Scientist: This site on the Uma2 family endonuclease from Thermosulfurimonas mixes oily and charged side chains on a helix, flanked by strands and loops. How does a nanobody cover the greasy parts while satisfying the polar groups beside them?

The target sequence is: MALSRTEILSPAVSRRRYTYRDLLEGRLPSGLYEIVGGEVVRMAPAGFVHGDWEGEVYYRLKQLLGHKGWLAVGEVGLVISKEPLTLRAADIVFLSRERCPERPRGYLEIPPDLVVEIERPGAGDIHAKLRDYFSFGVSRVLVINPEEKTLALYTSEGRVSFHSTEEEVEVLPGVRLSLKDLP

The starting nanobody is: EVQLQASGGGLVQAGGSLRLSCAASGSGFSVLAMAWYRQSPGKERELVAKSATNGPYYADSVKGRFTISNDAAKNTVDLQMNSLKPEDTAVYYCNALVDVSSGSGEYLEAVWGQGTQVTVSS

The two are predicted to dock like this:
Amino acid sequence: MALSRTEILSPAVSRRRYTYRDLLEGRLPSGLYEIVGGEVVRMAPAGFVHGDWEGEVYYRLKQLLGHKGWLAVGEVGLVISKEPLTLRAADIVFLSRERCPERPRGYLEIPPDLVVEIERPGAGDIHAKLRDYFSFGVSRVLVINPEEKTLALYTSEGRVSFHSTEEEVEVLPGVRLSLKDLP
Amino acid sequence: EVQLQASGGGLVQAGGSLRLSCAASGSGFSVLAMAWYRQSPGKERELVAKSATNGPYYADSVKGRFTISNDAAKNTVDLQMNSLKPEDTAVYYCNALVDVSSGSGEYLEAVWGQGTQVTVSS
């Protein structure tokens, strides 16, 4: 076994920058990813706890918000900016009928009223996502940590509040979410 | 330390125009979003207009009359207010959501400017 690290490395992979035109014409790569400033950032599949909490949060929000707009779950694509292209994959999004009178299709190019992010162990930089969501025009971002059983609610006015899952949280005006009884 | 300086208020007759201006100064930050809010006596502060990457947002009460514009290179945001009505009378506040870099990390911070009075006489 005398091979150097350079001799056993995979062939060089060209870094490609993807554009909004690539998105429109179906030329994006396959798999799980986001695009940040034109560059693909690959994502691992979620673990069971993430999927369990994501589904339960979606279910409870559907009961509270289903008649007020459009709720979606599962790496919902948000076109944060077109040039350079930034495409984020949000866990849960809510778009009010005021922002979007008809049910949207495809990736969203208008900002949701609420984005929910469920943290994963060893996950990447939530701060970078918060920057993108608020520059996009999202009104509120709820960040849920299943391991710590905490919620942080960030608003576009720059407020942040921290809660345990034992508390009700007013995620939107007049809309109170309870995560009590989650495992 | 990030500071916001707002200017441009005053007294104007109904139907008139005013232009408000706001500039962010300091070091170690980048601006994510800038907005204008207003507060009338006895009422809660309300959003008037907000800049965003895919276009601005306006309160229904000002749509078509007010225009927000920003200059990212100068970290400024302006609010052009046309066809002013007495109900637009309020103290106007600029707000910025900024990303602050420190030696130990990054964090988001909301910064508010001093209010500027706008009075619209009938």
């Amino acid at each position: 076994m005398a091979l150097s690290r350079t001799e056993i490395l995979s062939p060089a992979v060209s870094r490609r920058r993807y554009t909004y035109r690539d998105l429109l014409e179906g030329r994006l790569p396959s798999g799980l990813y986001e695009i940040v400033g034109g560059e693909v950032v690959r994502m691992a599949p979620a673990g069971f706890v993430h999927g369990d909490w994501e589904g339960e949060v979606y279910y409870r929000l559907k009961q509270l918000l289903g008649h007020k707009g459009w709720l979606a779950v599962g790496e919902v694509g948000l076109v944060i900016s077109k040039e350079p292209l930034t495409l984020r994959a949000a866990d849960i999004v809510f778009l009010s009928r005021e922002r979007c009178p008809e049910r949207p299709r495809g990736y969203l190019e208008i900002p949701p009223d609420l984005v929910v992010e469920i943290e994963r162990p060893g996950a990447g930089d939530i701060h970078a996502k918060l920057r993108d969501y608020f520059s996009f025009g999202v009104s509120r971002v709820l960040v849920i940590n299943p391991e710590e059983k905490t919620l942080a609610l960030y608003t576009s006015e720059g407020r942040v509040s921290f809660h345990s899952t034992e508390e009700e949280v007013e995620v939107l005006p007049g809309v109170r979410l309870s995560l009590k009884d989650l495992p | 330390e990030v500071q916001l300086q707002a200017s441009g208020g005053g007294l104007v007759q109904a139907g008139g125009s005013l232009r408000l201006s706001c500039a962010a100064s300091g070091s170690g930050f980048s601006v994510l979003a800038m907005a204008w809010y207003r507060q009338s006596p006895g009422k809660e502060r309300e959003l008037v207009a907000k800049s965003a990457t895919n276009g601005p947002y306006y309160a229904d009460s000002v749509k078509g009359r007010f225009t927000i514009s920003n200059d990212a290179a100068k970290n400024t945001v302006d609010l052009q207010m046309n066809s002013l009505k007495p109900e637009d009378t309020a103290v106007y506040y600029c707000n910025a959501l900024v990303d602050v870099s420190s030696g130990s990390g990054e964090y988001l911070e909301a910064v508010w400017g001093q209010g500027t009075q706008v009075t619209v006489s009938s």

Colleague: We can compare each candidate with the current lead, the best design up to that point. All structures here are computed, and the verdicts on binding come from those models rather than from measurement. Numbering runs sequentially along each chain, without an antibody scheme.

Scientist: What does L108Y do, in the binder's CDR3 loop?

Colleague: It is predicted to impair binding severely. Leu108 rests against the target's helix at His127, Leu130 and Phe134, while the tyrosine candidate has no reliably modelled position on the target. One possibility is that its hydroxyl lacks a partner on this largely nonpolar patch.

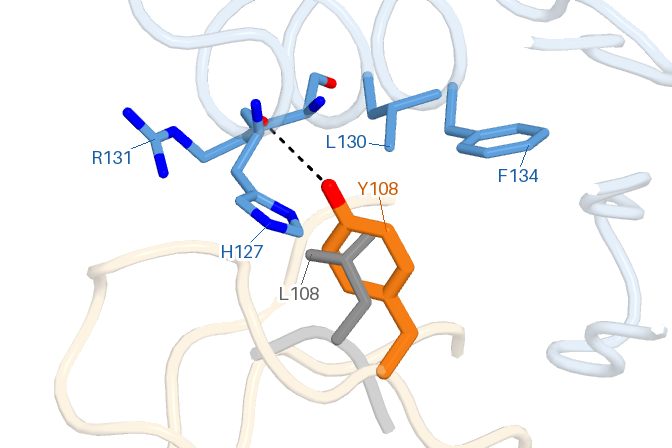
L108Y, with the old side chain gray, the new one orange, and target His127, Leu130, Arg131 and Phe134 blue. In every panel, a dashed line is a polar contact in that particular model; only those that persist from model to model count as bonds in the text.

Scientist: And D99Y, in the same loop?

Colleague: That ranks lower. Asp99 hydrogen-bonds to target His127 and forms a salt bridge with Arg131, lying against both. The new arrangement is uncertain, but a neutral ring cannot supply that charge pairing, which may explain the loss.

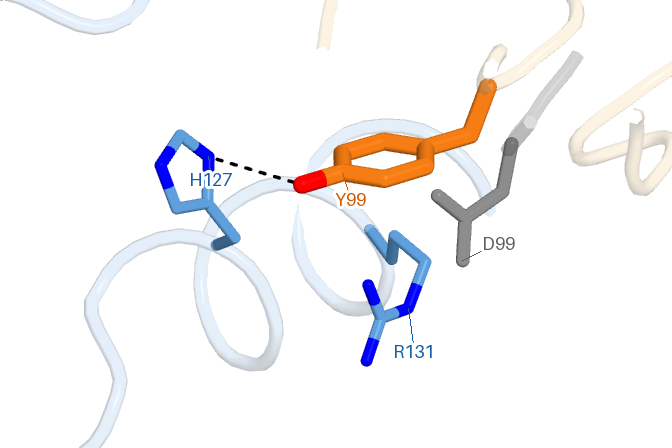
D99Y beside target His127 and Arg131.

Scientist: What about E106Y, also in CDR3?

Colleague: It is predicted to diminish binding. Glu106 touches target His127 and pairs with Arg131, though it sits near the like-charged Asp125. Tyrosine gives no dependable model of the complex. Perhaps losing the salt bridge costs more than relieving the repulsion gains, or the ring fits poorly.

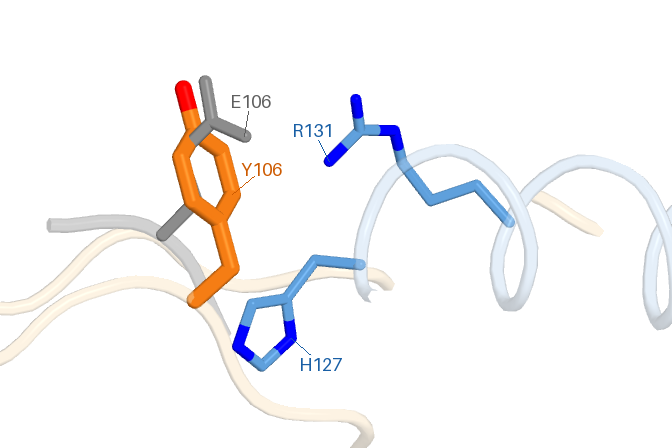
E106Y with target His127 and Arg131.

Scientist: Suppose position 108 shrinks, with L108A?

Colleague: That is a large predicted loss. The candidate's placement is unresolved, but a methyl group probably cannot cover target His127, Leu130 and Phe134 as leucine does.

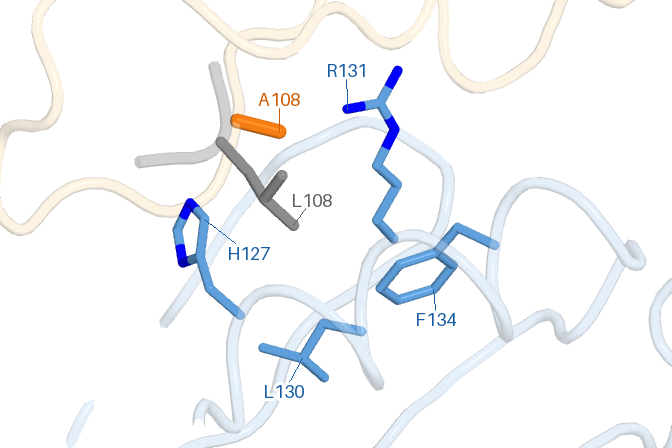
L108A near target His127, Leu130, Arg131 and Phe134.

Scientist: Over in CDR2, how does N54H fare?

Colleague: It ranks far lower. Asn54 hydrogen-bonds to the target backbone at Val79 and Glu109. An imidazole ring may be too bulky so close to the main chain, though there is no trustworthy structure to confirm it.

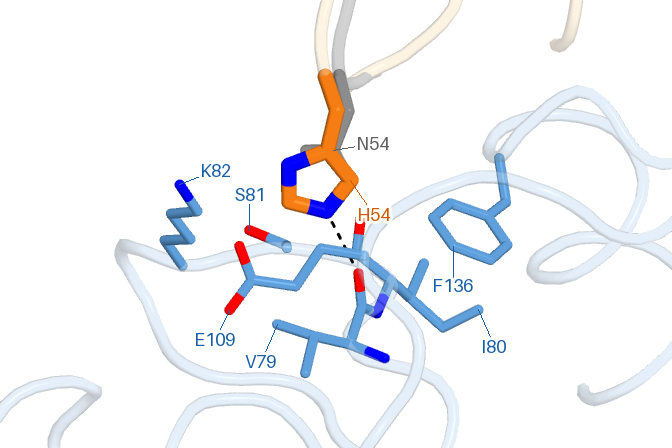
N54H among target Val79, Ile80, Glu109 and Phe136.

Scientist: And T53L, next door?

Colleague: It is predicted to be very harmful. Thr53 hydrogen-bonds to the backbone of target Ile80, and lies against Ser135 with a bond between their main chains. Leucine adds bulk and removes the hydroxyl, plausibly spoiling this polar fit. Where the candidate would sit is unclear.

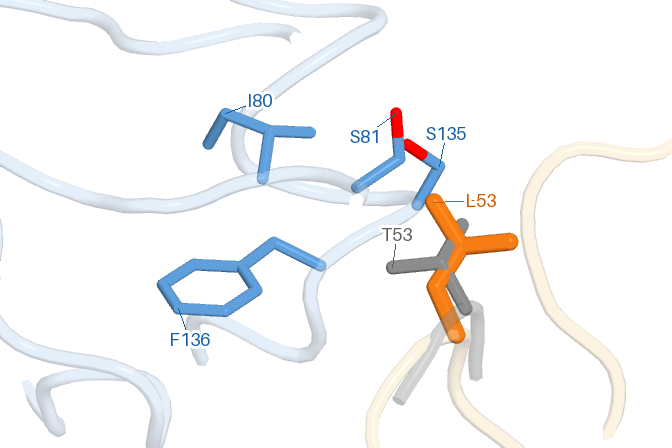
T53L with target Ile80, Ser81, Ser135 and Phe136.

Scientist: What does N54R do?

Colleague: Predicted binding diminishes sharply. No convincing complex emerges, so nothing shows arginine replacing asparagine's bonds to the target backbone. As with histidine, I suspect limited room.

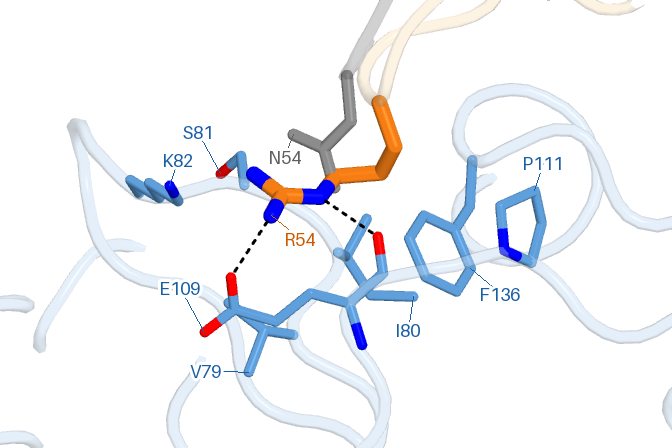
N54R near target Val79, Lys82, Glu109, Pro111 and Phe136.

Scientist: Back in CDR3, what about L108F?

Colleague: It is predicted to improve binding and becomes the current lead. Phe108 keeps target His127 and Leu130, leaves Phe134, and reaches Arg131 and Tyr154. Elsewhere, binder Asn54 loses its bond to Glu109, and binder Glu106 its salt bridge to Arg131. A broad nonpolar ring seems worth those costs, and the contrast with tyrosine points to the hydroxyl as that candidate's problem.

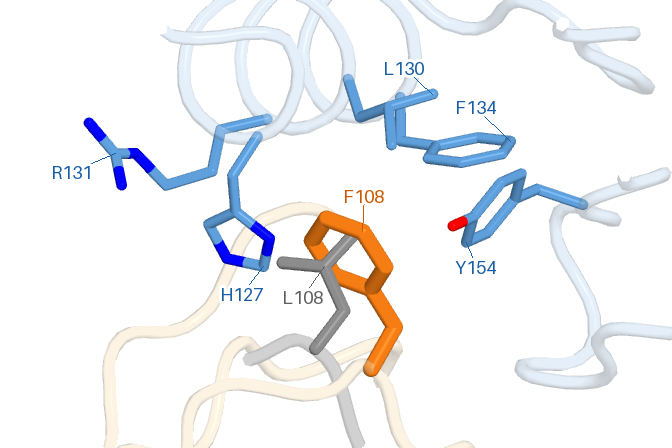
L108F amid target His127, Leu130, Arg131, Phe134 and Tyr154.

Scientist: From that lead, what happens with F108D?

Colleague: It ranks far lower. The model cannot place this candidate with confidence. Aspartate is short and charged, so it probably forfeits the ring's packing and is costly to strip of water beside target Leu130, even with Arg131 nearby.

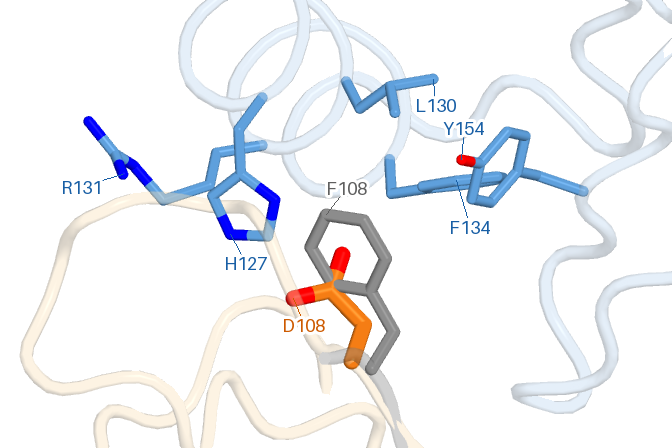
F108D overlaid on the earlier design's pose, with target His127, Leu130, Arg131, Phe134 and Tyr154.

Scientist: How about D99Q?

Colleague: This mutation is predicted to impair binding greatly. Glutamine can hydrogen-bond, but it is longer than aspartate and has no charge to offer target Arg131. Its own contacts are uncertain, yet together with tyrosine it suggests that a short acid matters here.

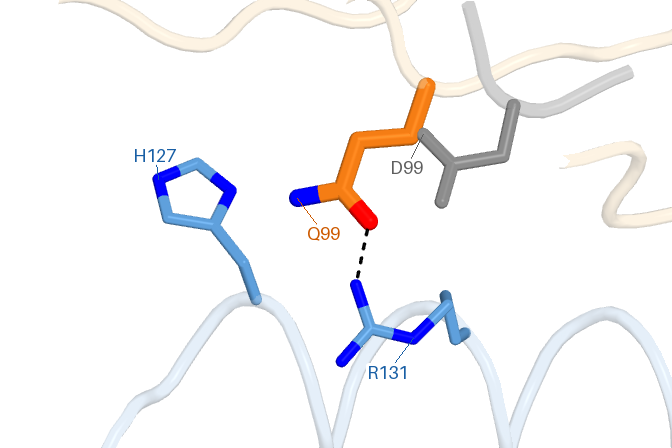
D99Q alongside target His127 and Arg131.

Scientist: And N54A, in CDR2?

Colleague: That is a predicted gain, carried forward with Phe108. In the preceding lead, Asn54 bonds to the backbone of target Val79 and Ile80 and touches Lys82 and Phe136. Alanine gives up those bonds and nestles against Pro111 and Phe136. Given histidine and arginine, small size appears to count for more here than hydrogen bonding.

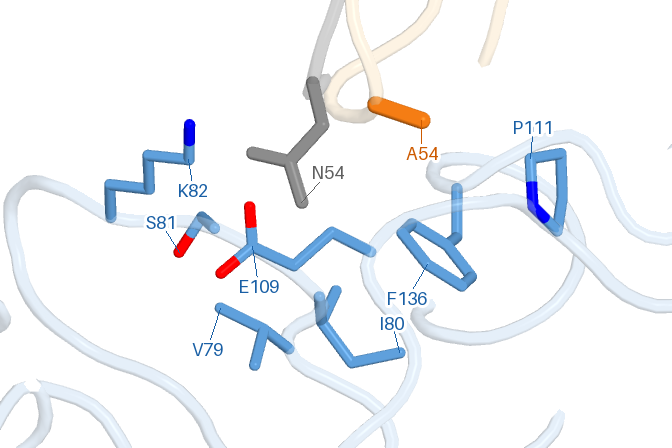
N54A with target Val79, Ile80, Lys82, Pro111 and Phe136.

Scientist: What does A52T do in that loop?

Colleague: It is predicted to boost binding, and joins the current lead. Ala52 only grazes target Ser135, Phe136 and Gly137. Threonine hydrogen-bonds to the Phe136 backbone and fits against Phe136 and Gly137, although binder Ala54 loses touch with Pro111. It probably fills a small gap while giving the main chain a polar partner.

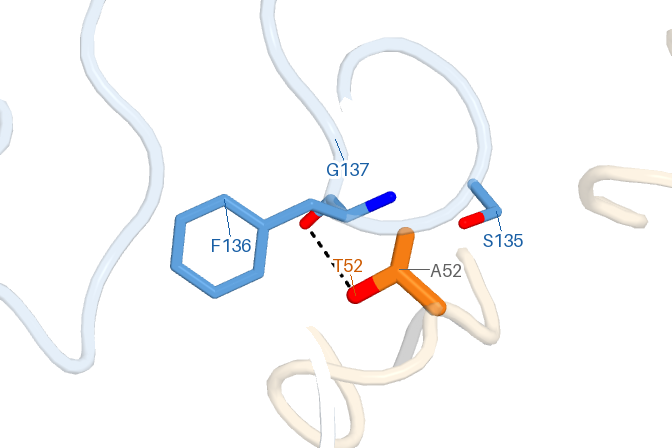
A52T beside target Ser135, Phe136 and Gly137.

Scientist: What about K50G, also in CDR2?

Colleague: The predicted loss is large. Lys50 hydrogen-bonds to target Ser156 in the starting design but only brushes it in the current lead, so contacts hardly explain this. Glycine, which leaves the complex poorly defined, might loosen the binder's own structure.

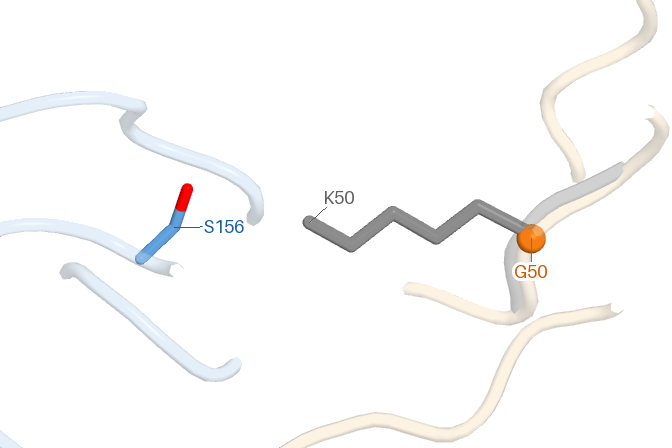
K50G overlaid on the earlier design's pose, with target Ser156.

Scientist: How does A110P fare, late in CDR3?

Colleague: It ranks lower. Ala110 sits against target Glu157, and proline keeps that contact while adding Gly158. The contacts do not account for the drop, but proline's rigid ring and missing backbone NH may strain the loop.

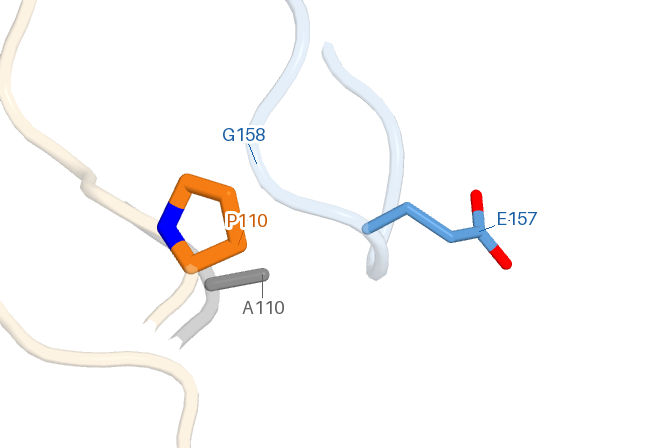
A110P near target Glu157 and Gly158.

Scientist: And S30A, in CDR1?

Colleague: It is predicted to be harmless, ranking about level, so the lead keeps serine. Neither side chain touches the target consistently, which fits the lack of effect.

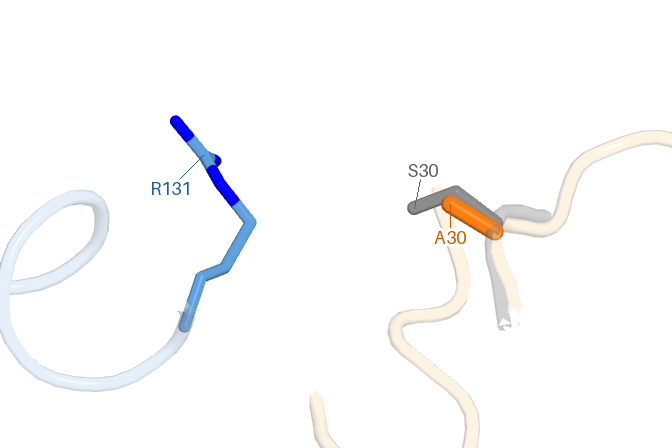
S30A shown with target Arg131.

Scientist: What happens with E106H in CDR3?

Colleague: Predicted binding is essentially unchanged, and glutamate stays. Both residues lean on target His127. The salt bridge from Glu106 is already absent in this lead, so its charge may matter less than in the design that tyrosine is compared with.

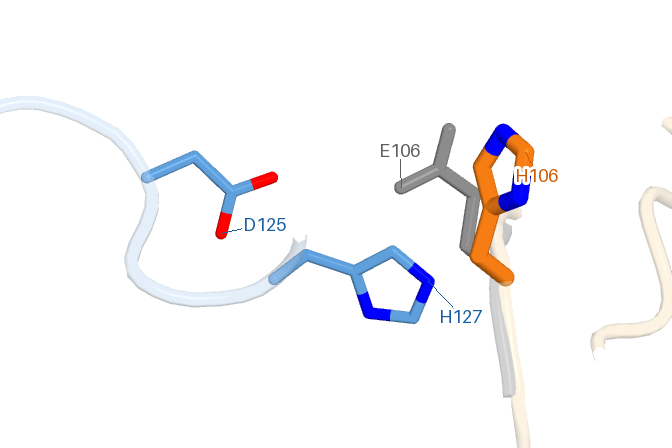
E106H beside target Asp125 and His127.

Scientist: And L97Q, near the start of CDR3?

Colleague: It is predicted to be strongly harmful. Glutamine touches target Phe134 and Ser156 just as leucine does, but a polar amide probably suits the phenyl ring poorly. Binder Asp99 also stops packing against His127, and a new hydrogen bond from binder Ser30 to Arg131 apparently fails to compensate.

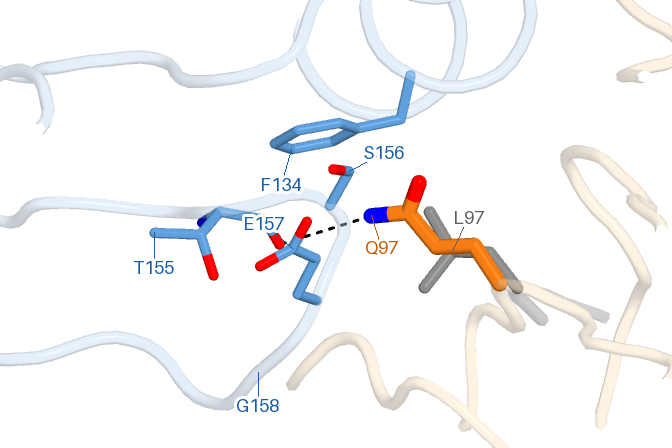
L97Q with target Phe134 and Thr155 through Gly158.

Scientist: What does T53R do in CDR2?

Colleague: It ranks lower than the current lead. Arginine keeps the packing and main-chain bond with target Ser135, hydrogen-bonds to Ser81 and Ser135, and forms a salt bridge with Asp132. However, threonine's bond to the Ile80 backbone disappears. Considering leucine too, I infer that a compact hydroxyl-bearing residue fits best, and that the new bonds do not repay immobilizing a long side chain.

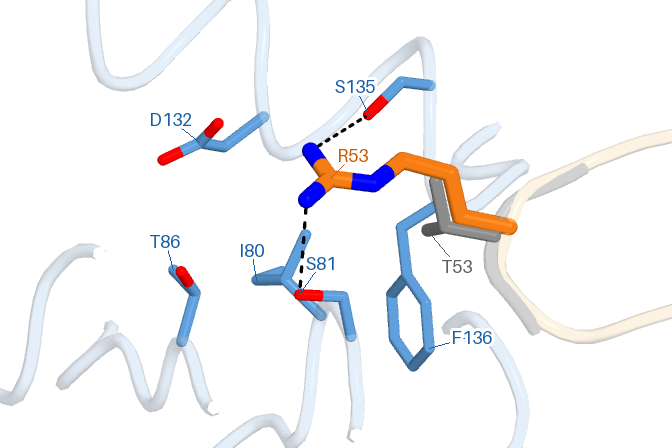
T53R among target Ile80, Ser81, Asp132 and Ser135.

Scientist: Which design comes out best overall?

Colleague: The one carrying A52T, N54A and L108F. It ranks far higher than the start, and its interface is predicted with confidence.

Its sequence is: EVQLQASGGGLVQAGGSLRLSCAASGSGFSVLAMAWYRQSPGKERELVAKSTTAGPYYADSVKGRFTISNDAAKNTVDLQMNSLKPEDTAVYYCNALVDVSSGSGEYFEAVWGQGTQVTVSS

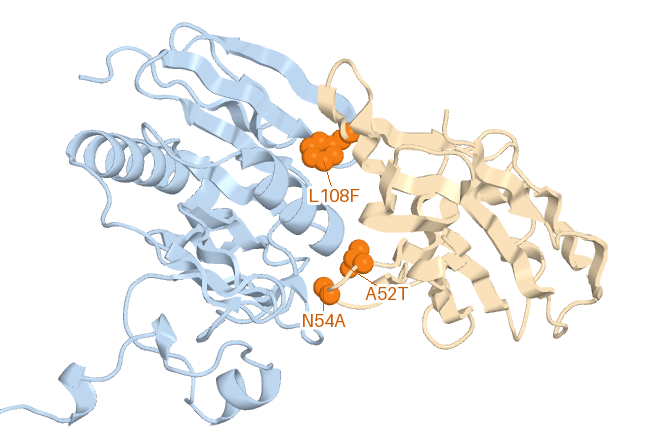
The final complex, with the target pale blue, the binder pale orange, and the side chains changed by A52T, N54A and L108F as orange spheres.

Scientist: So what does this target want from a binder?

Colleague: Along the target's helix, the predictions favor nonpolar packing beside a well-placed acid. In CDR3, that means Phe108 against target His127, Leu130, Arg131 and the nearby Tyr154, Leu97 against Phe134, and Asp99 pairing with His127 and Arg131. In CDR2 they favor compact residues: threonines at 52 and 53 to hydrogen-bond with the target backbone, and alanine at 54 against Phe136.

They disfavor tyrosine, alanine or aspartate at binder position 108, an amide at 97, larger neutral residues at 99, and bulk at 53 or 54. Glycine at 50, proline at 110 and, at least in the starting design, tyrosine at 106 are also predicted losses. Extra contacts alone are not enough: the models appear to prefer side chains whose size and polarity match the surface they meet.